Student: The target is an HTH MerR-type domain-containing protein from Fructilactobacillus lindneri, with this sequence: MKIKEVSEITDLTAVTLRYYEKSGLIPSIQRKNGIRNYTETDIEAINFIKCMRAAGLSVKSLVKYMDLFNRNEDTTSLRKQILATEQQKLKKQIAVMQKSVEIIDHKLELYDQGAFKNVH

The starting design is a 90-residue minibinder: GITFEEFKEKLIELIEKFAKNEEALKKYTDFLALLESEQKEAEKMIESGEMGESQVNFKEDTAEEADNFLDFENEDDEAFSKAVLKILNQ

Structure prediction before any mutation:
């Protein structure tokens, strides 16, 4: 499958797809007559990376993950640890945002009680 | 190597030379527009720090877009495509 069709089915630009290969987010794509020829396994990897990038996982962490995934040994524990670390970063961000919502909720309650007619 | 702007100037000359009708002119002009769009996207990714300049293979990427956009089995497109590849190989 050539890059134009892959771009259409994955909803990623050709520039992004080439970047995925060059950055190590996906394995090197085989060439046929000097032109990239994507396999179904390659498309599965592309969709996985797209999903993880949309979830906010860093390129650096995903490159490490994919390097481990492609080794001829059981790297399940190490890959899980990478994902767990990224999950904890996201949980910390959620906690910060939740505290901000609670601060604003409290302030809005005071407005409903008439507390801020002349103050911040 | 050749810069994108130097390549674009040469490509415009090739379009004028090889576009023998309005259909060919539109096709080859759309090919140039595609390459401009991709260059702009790559520049944004480099500017943001997401991509390094060394991660762009201009020659390989342009040859791939020519293969996807132009029909090498079409004799008219074959001549234009060969001229484009000749510029890339200087």
């Amino acid at each position: 499958m050539k890059i134009k069709e892959v771009s259409e089915i994955t909803d990623l630009t050709a520039v992004t797809l080439r970047y995925y290969e060059k950055s190590g987010l996906i394995p090197s794509i085989q060439r046929k007559n000097g032109i990239r020829n994507y396999t179904e396994t390659d498309i599965e990897a592309i969709n996985f990376i797209k999903c993880m990038r949309a979830a906010g996982l860093s390129v650096k962490s995903l490159v490490k993950y994919m390097d481990l995934f492609n080794r001829n040994e059981d790297t399940t524990s190490l890959r899980k640890q990478i994902l767990a670390t990224e999950q904890q970063k996201l949980k910390k961000q959620i906690a910060v945002m939740q505290k901000s919502v609670e601060i604003i909720d409290h302030k809005l309650e005071l407005y409903d009680q008439g507390a801020f007619k002349n103050v911040h | 190597g050749i810069t994108f702007e130097e390549f674009k100037e040469k490509l415009i000359e090739l379009i004028e030379k090889f576009a023998k009708n309005e259909e060919a002119l539109k096709k080859y002009t759309d090919f140039l527009a595609l390459l401009e769009s991709e260059q702009k996207e790559a520049e944004k990714m480099i500017e943001s720090g997401e991509m390094g300049e060394s991660q762009v293979n201009f020659k390989e990427d342009t040859a791939e877009e020519a293969d996807n956009f132009l029909d090498f089995e079409n004799e008219d497109d074959e001549a234009f495509s060969k001229a484009v590849l000749k510029i890339l190989n200087q």

Where does it sit?

Tutor: Against a helical patch and nearby loops, where the target's basic K2, K4, R18, K22, R31, R36 and R53 surround I3, T13, V15, Y19 and I35. The binder faces them with helices 2 and 3 and the loop between. All structures and outcomes here are computed, not measured in an assay.

Student: In the first step, binder E38→T changes a helix 2 residue that rests against target V15 and forms a salt bridge with R18. What happens?

Tutor: It scores far below the starting design, and no reliable placement on the target emerges. Threonine is short, uncharged and poorly suited to helices, so it may replace neither of glutamate's contacts.

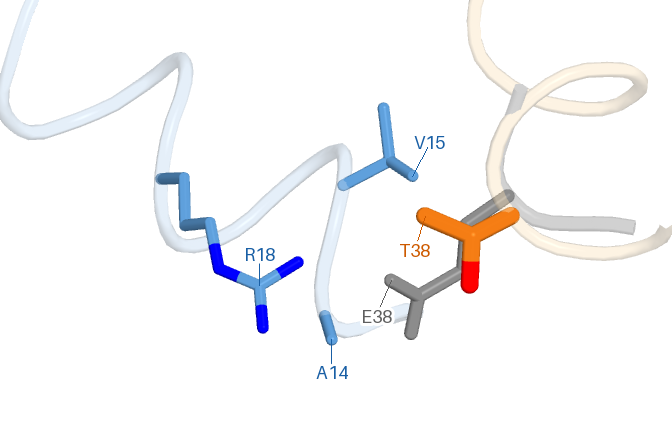
Binder E38→T near target A14, V15 and R18, with the old side chain gray, the new one orange and target residues blue. Here and below, any dashes link polar atoms that lie close in one sampled model; a bond that most other predictions lack is treated as absent in the text.

Student: Binder E50, in the loop, touches target Y19, hydrogen-bonds to it through the backbone and pairs with R53. What about E50→H?

Tutor: That scores below the starting design. The backbone bond survives, but the packing against Y19 and the salt bridge go, suggesting that the acidic side chain contributes too.

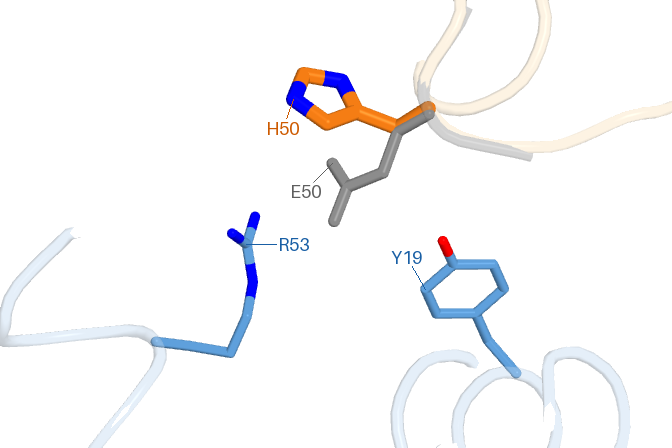
Binder E50→H with target Y19 and R53.

Student: On helix 3, binder E65 forms a salt bridge with target R18. How does E65→D fare?

Tutor: It scores above the starting design and becomes the current lead. D65 keeps the bridge, and binder D61 gains a backbone hydrogen bond to R18. The shorter acid may let the helix settle more snugly around that arginine.

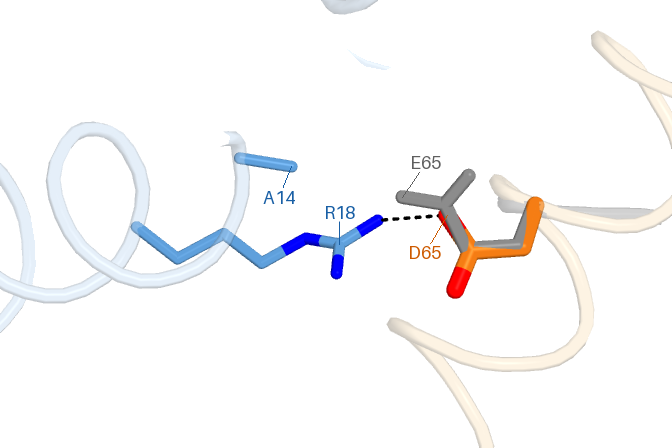
Binder E65→D with target A14 and R18.

Student: Next come E41→H, M45→L, E50→A and D61→L together. Binder E41 hydrogen-bonds to target T13 and touches V15, M45 and E50 meet Y19, E50 also pairs with R53, and D61 engages R18 and R36.

Tutor: The combination scores far below the current lead. The binder sits differently: H41 meets target R53, A50 meets K89, L45 grazes Q93, and L61 has no lasting partner. Losing these acids plausibly unsettles the original placement, though no single substitution can be blamed.

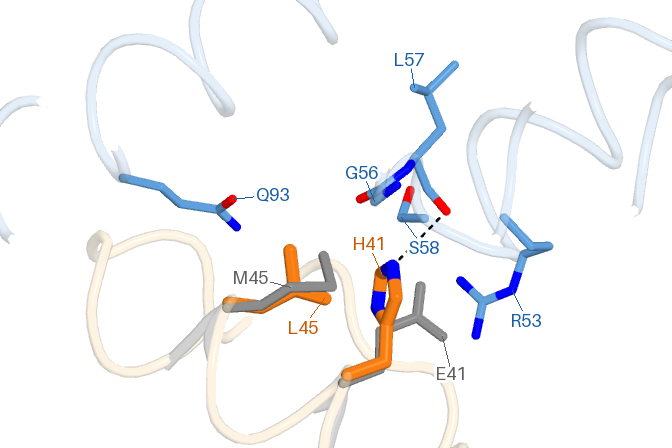
Binder E41→H and M45→L with target R53, G56, L57, S58 and Q93, the old binder overlaid on the new pose.

Student: Binder E64, on helix 3, nestles against target I3, I35 and R36, pairs with R18 and R36, and hydrogen-bonds to the R36 backbone. What does E64→K do?

Tutor: The score falls far below the current lead's, and the model cannot place the binder with confidence. Lysine removes the carboxylate and brings positive charge toward the arginines, which probably repel it.

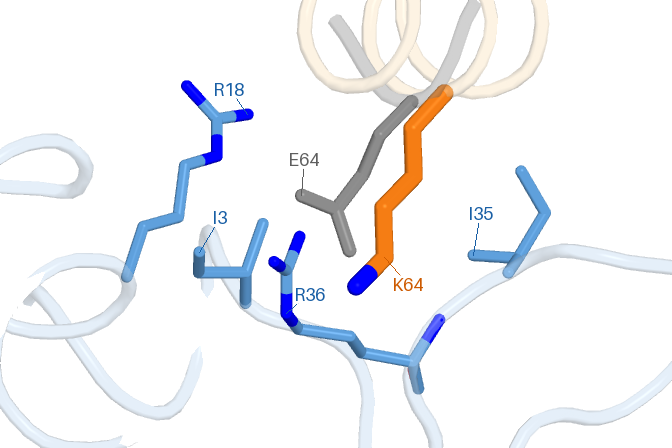
Binder E64→K, overlaid on the earlier pose, with target I3, R18, I35 and R36.

Student: And E64→W, putting a large ring where that glutamate meets the isoleucines and arginines?

Tutor: It also scores far below the current lead, with no dependable arrangement. Tryptophan carries no positive charge, so repulsion cannot be the whole story. The missing acid is the likelier common cause, perhaps with crowding here.

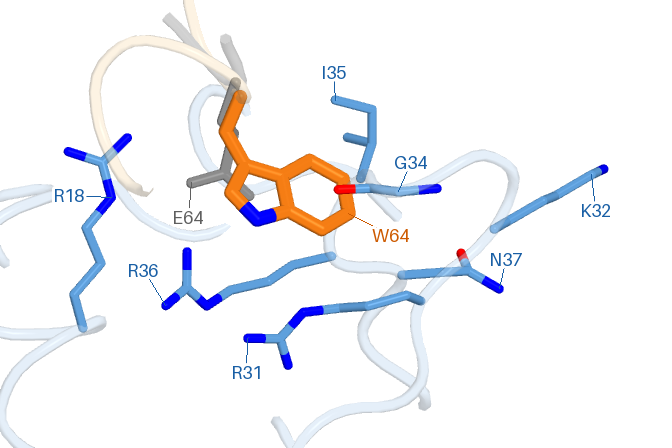
Binder E64→W, overlaid on the earlier pose, with target R18, R31, K32 and G34 through N37.

Student: On helix 2, binder E41 lies against target T13 and V15 and hydrogen-bonds to T13. What about E41→Q?

Tutor: This scores above the current lead and replaces it. Q41 retains those contacts and adds a hydrogen bond to target T16, while binder N68 now touches K2. An amide can both donate and accept hydrogen bonds, which probably suits the threonine hydroxyls.

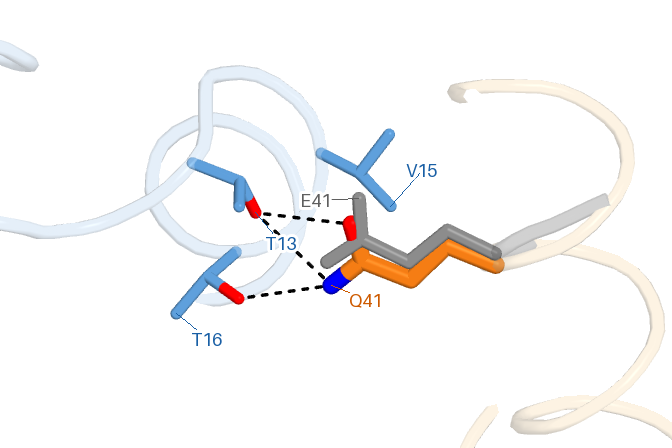
Binder E41→Q with target T13, V15 and T16.

Student: Binder L32, also on helix 2, has no persistent contact with the target. What follows from L32→A?

Tutor: A score far below the current lead's, and an uncertain placement. Interface contacts do not explain it. The leucine may support the binder's own fold, but that is an inference.

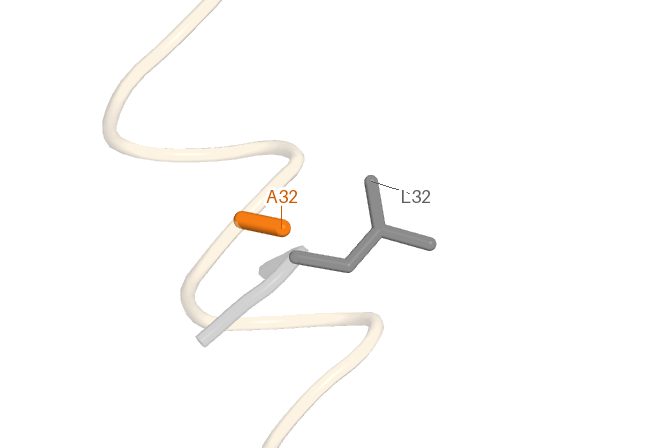
Binder L32→A, overlaid on the earlier pose, with no target residue near enough to draw.

Student: What about E64→F, at the binder position touching target I3, I35, R18 and R36?

Tutor: Phenylalanine scores far below the current lead and yields no trustworthy complex. Like lysine and tryptophan, it cannot form salt bridges with the arginines, and the nearby isoleucines apparently offer too little compensation.

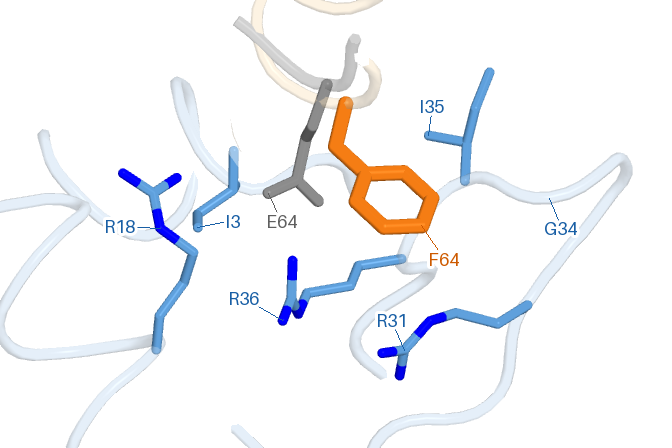
Binder E64→F with target I3, R18, R31, G34, I35 and R36.

Student: Suppose E38→F replaces the binder glutamate beside target V15 and R18.

Tutor: The variant scores far below the current lead, and its position on the target is unresolved. The salt bridge is no longer possible, and a rigid ring may be too bulky beside V15.

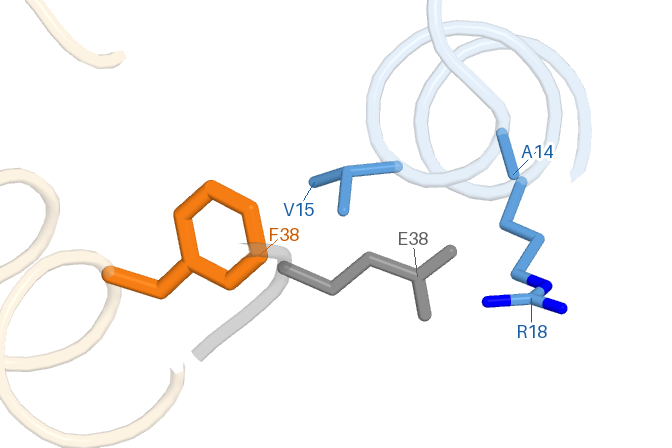
Binder E38→F, overlaid on the earlier pose, with target A14, V15 and R18.

Student: Now E38→Y, Q41→M, E60→M and N68→D. Binder E38 meets target V15 and R18, and Q41 meets T13, V15 and T16. On helix 3, E60 pairs with R31 and R36, and N68 touches K2 and K4.

Tutor: Together they score far below the current lead, without a convincing placement. The ring at 38 recalls the phenylalanine, and the methionines give up polar groups, but their effects cannot be separated.

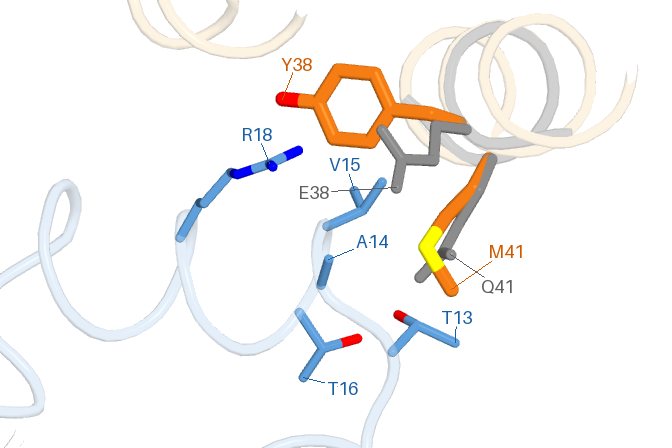
Binder Q41→M and E38→Y, overlaid on the earlier pose, with target T13, A14, V15, T16 and R18.

Student: What about Q41→L alone, where the binder's glutamine touches target V15 and hydrogen-bonds to T13 and T16?

Tutor: Leucine scores far below the current lead. It still lies against T13 and V15, but the hydrogen bonds vanish. Since glutamate and glutamine both bond to T13, this position seems to need polarity as well as shape.

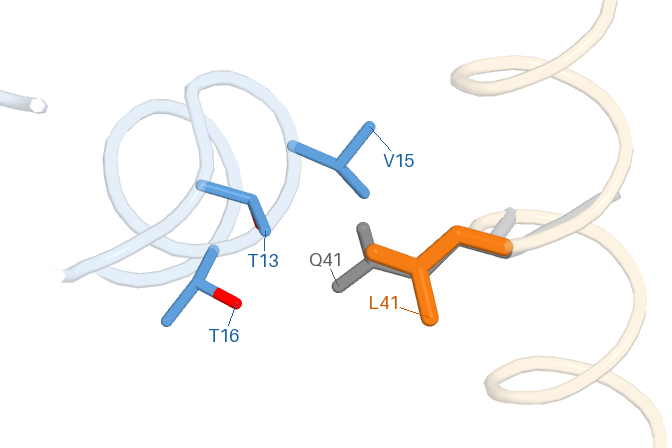
Binder Q41→L with target T13, V15 and T16.

Student: Another step combines E38→P, A42→M, Q55→R and E64→F. Binder E38 meets target V15 and R18, and nearby A42 brushes V15. Loop residue Q55 touches K22 and hydrogen-bonds to its backbone, while E64 engages I3, R18, I35 and R36.

Tutor: This set scores far below the current lead, and no arrangement is credible. E64→F does comparable damage alone, so we learn little about the others, although proline generally disrupts helices.

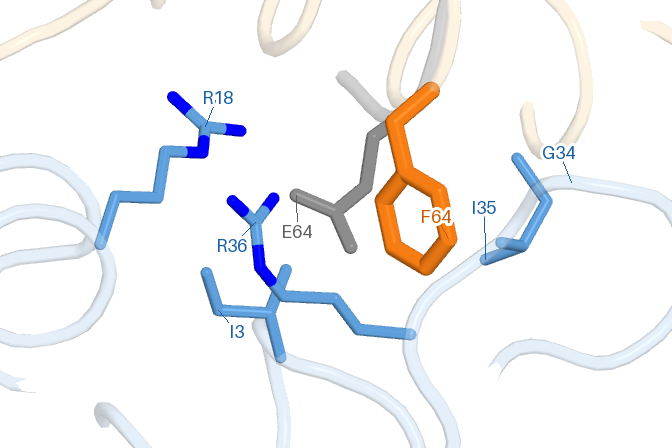
Binder E64→F, overlaid on the earlier pose, with target I3, R18, G34, I35 and R36.

Student: How about E9→A, Q55→M, N68→S and A83→Q? Binder E9 on helix 1 and A83 on helix 4 have no regular target partners. Q55 meets target K22, and N68 touches K2 and K4.

Tutor: The result scores above the current lead, and all four are carried forward. M55 lies against both Y19 and K22, S68 touches only K4, and A9 and Q83 stay out of the interface. Binder E60 loses its bridge to R31, and D61 its bridge to R36. Methionine may fit well against the tyrosine ring and lysine's hydrocarbon stem, but no variant isolates it.

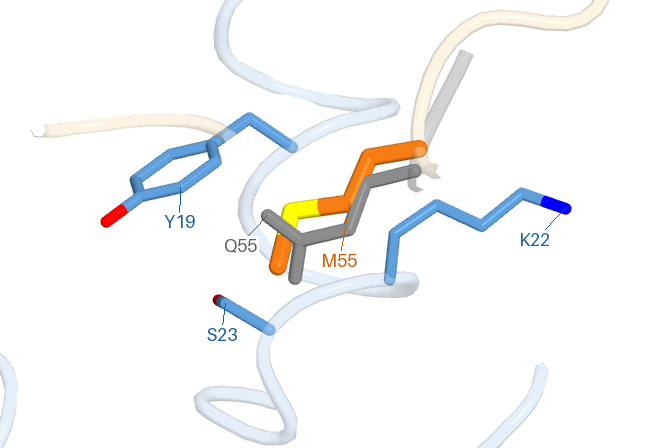
Binder Q55→M with target Y19, K22 and S23.

Student: On helix 3, take E64→R, D65→M, D67→I and S68→Q. Binder E64 pairs with target R18 and R36, D65 with R18, and D67 with K2 while touching I35. S68 rests against K4.

Tutor: That design scores far below the current lead, with no reliable docking. Stripping acids and adding arginine probably spoils the charge match with this basic surface, though individual shares are unknown.

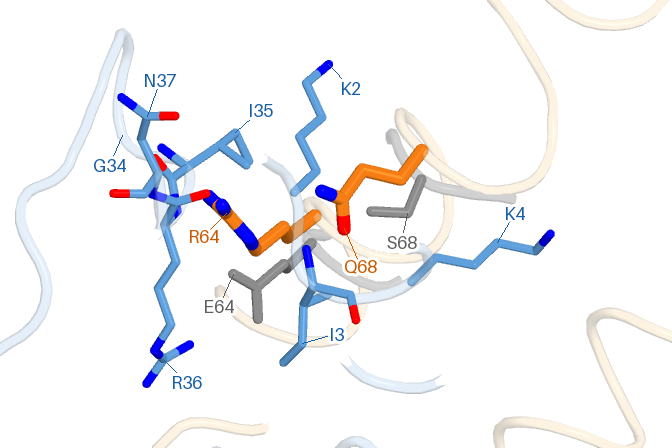
Binder E64→R and S68→Q, overlaid on the earlier pose, with target K2 through K4 and G34 through N37.

Student: And S68→Q by itself, at the binder serine touching target K4?

Tutor: It scores below the current lead. Yet Q68 touches K2 and K4 and hydrogen-bonds to the K4 backbone, and binder E60 gains a bridge to K22. The contacts leave the drop unexplained, and they show that extra contacts need not improve predicted binding.

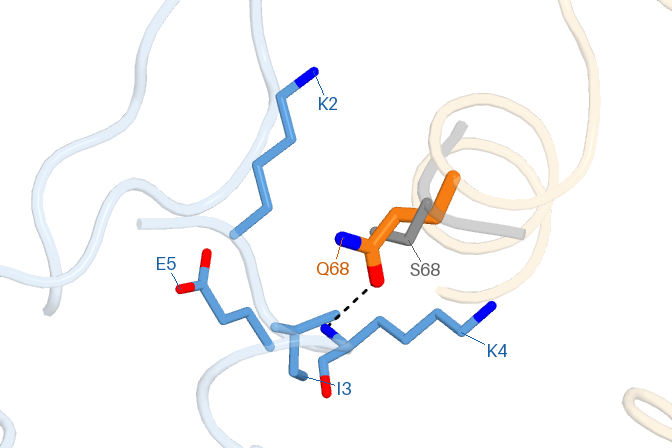
Binder S68→Q with target K2, I3, K4 and E5.

Student: What does E38→L do to the binder position that meets target V15 and R18?

Tutor: It scores about level with the current lead, which stays. L38 gives up the R18 bridge but lies against A14 and V15. Binder A42 now rests on V15 and F69 on K4, while E50 loses its packing against Y19 and its bridge to R53. So charge at 38 appears dispensable if the side chain fits: leucine may offer nonpolar contact that threonine is too short and phenylalanine too bulky to match.

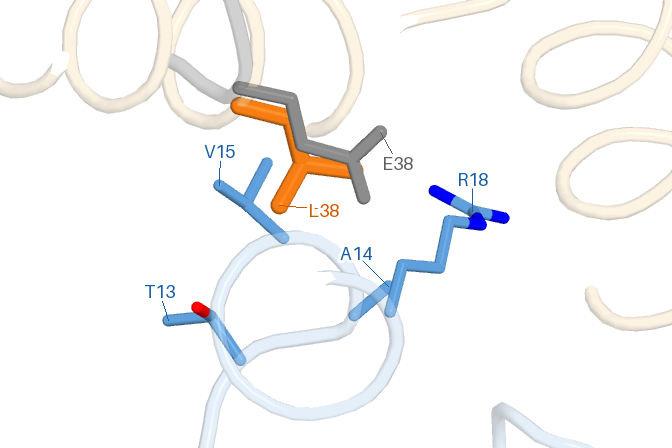
Binder E38→L with target T13, A14, V15 and R18.

Student: Which design is best overall?

Tutor: The one carrying E9→A, E41→Q, Q55→M, E65→D, N68→S and A83→Q. It scores far above the start, with a confidently predicted interface: GITFEEFKAKLIELIEKFAKNEEALKKYTDFLALLESEQKQAEKMIESGEMGESMVNFKEDTAEDADSFLDFENEDDEAFSKQVLKILNQ

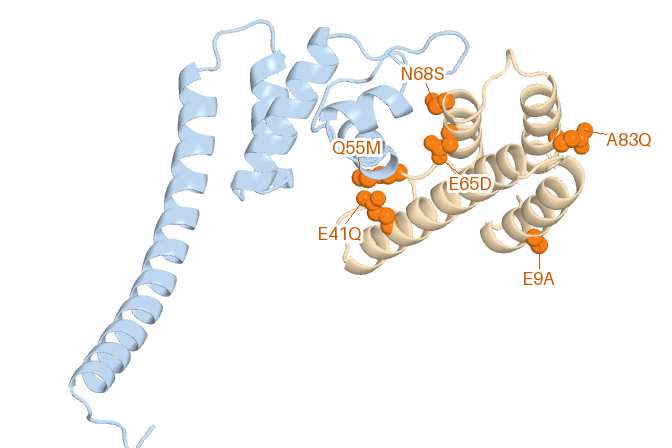
The final complex, with the target pale blue, the binder pale orange and side chains differing from the start as orange spheres.

Student: What does this target want from a binder?

Tutor: The predictions favor an acidic face on helix 3. Binder E64 pairs with target R18 and R36, D61 and the short D65 also engage R18, and D67 meets K2. On helix 2, they favor glutamine at 41 for hydrogen bonds to T13 and T16, and glutamate or leucine at 38 beside V15. Target Y19 is covered by binder M45, M51, M55 and E50, whose acid also reaches R53. Serine is preferred to glutamine at 68.

They disfavor positive or aromatic residues at 64, leucine at 41, threonine or phenylalanine at 38, and histidine at 50. They also favor keeping binder L32, even though it lies outside the interface.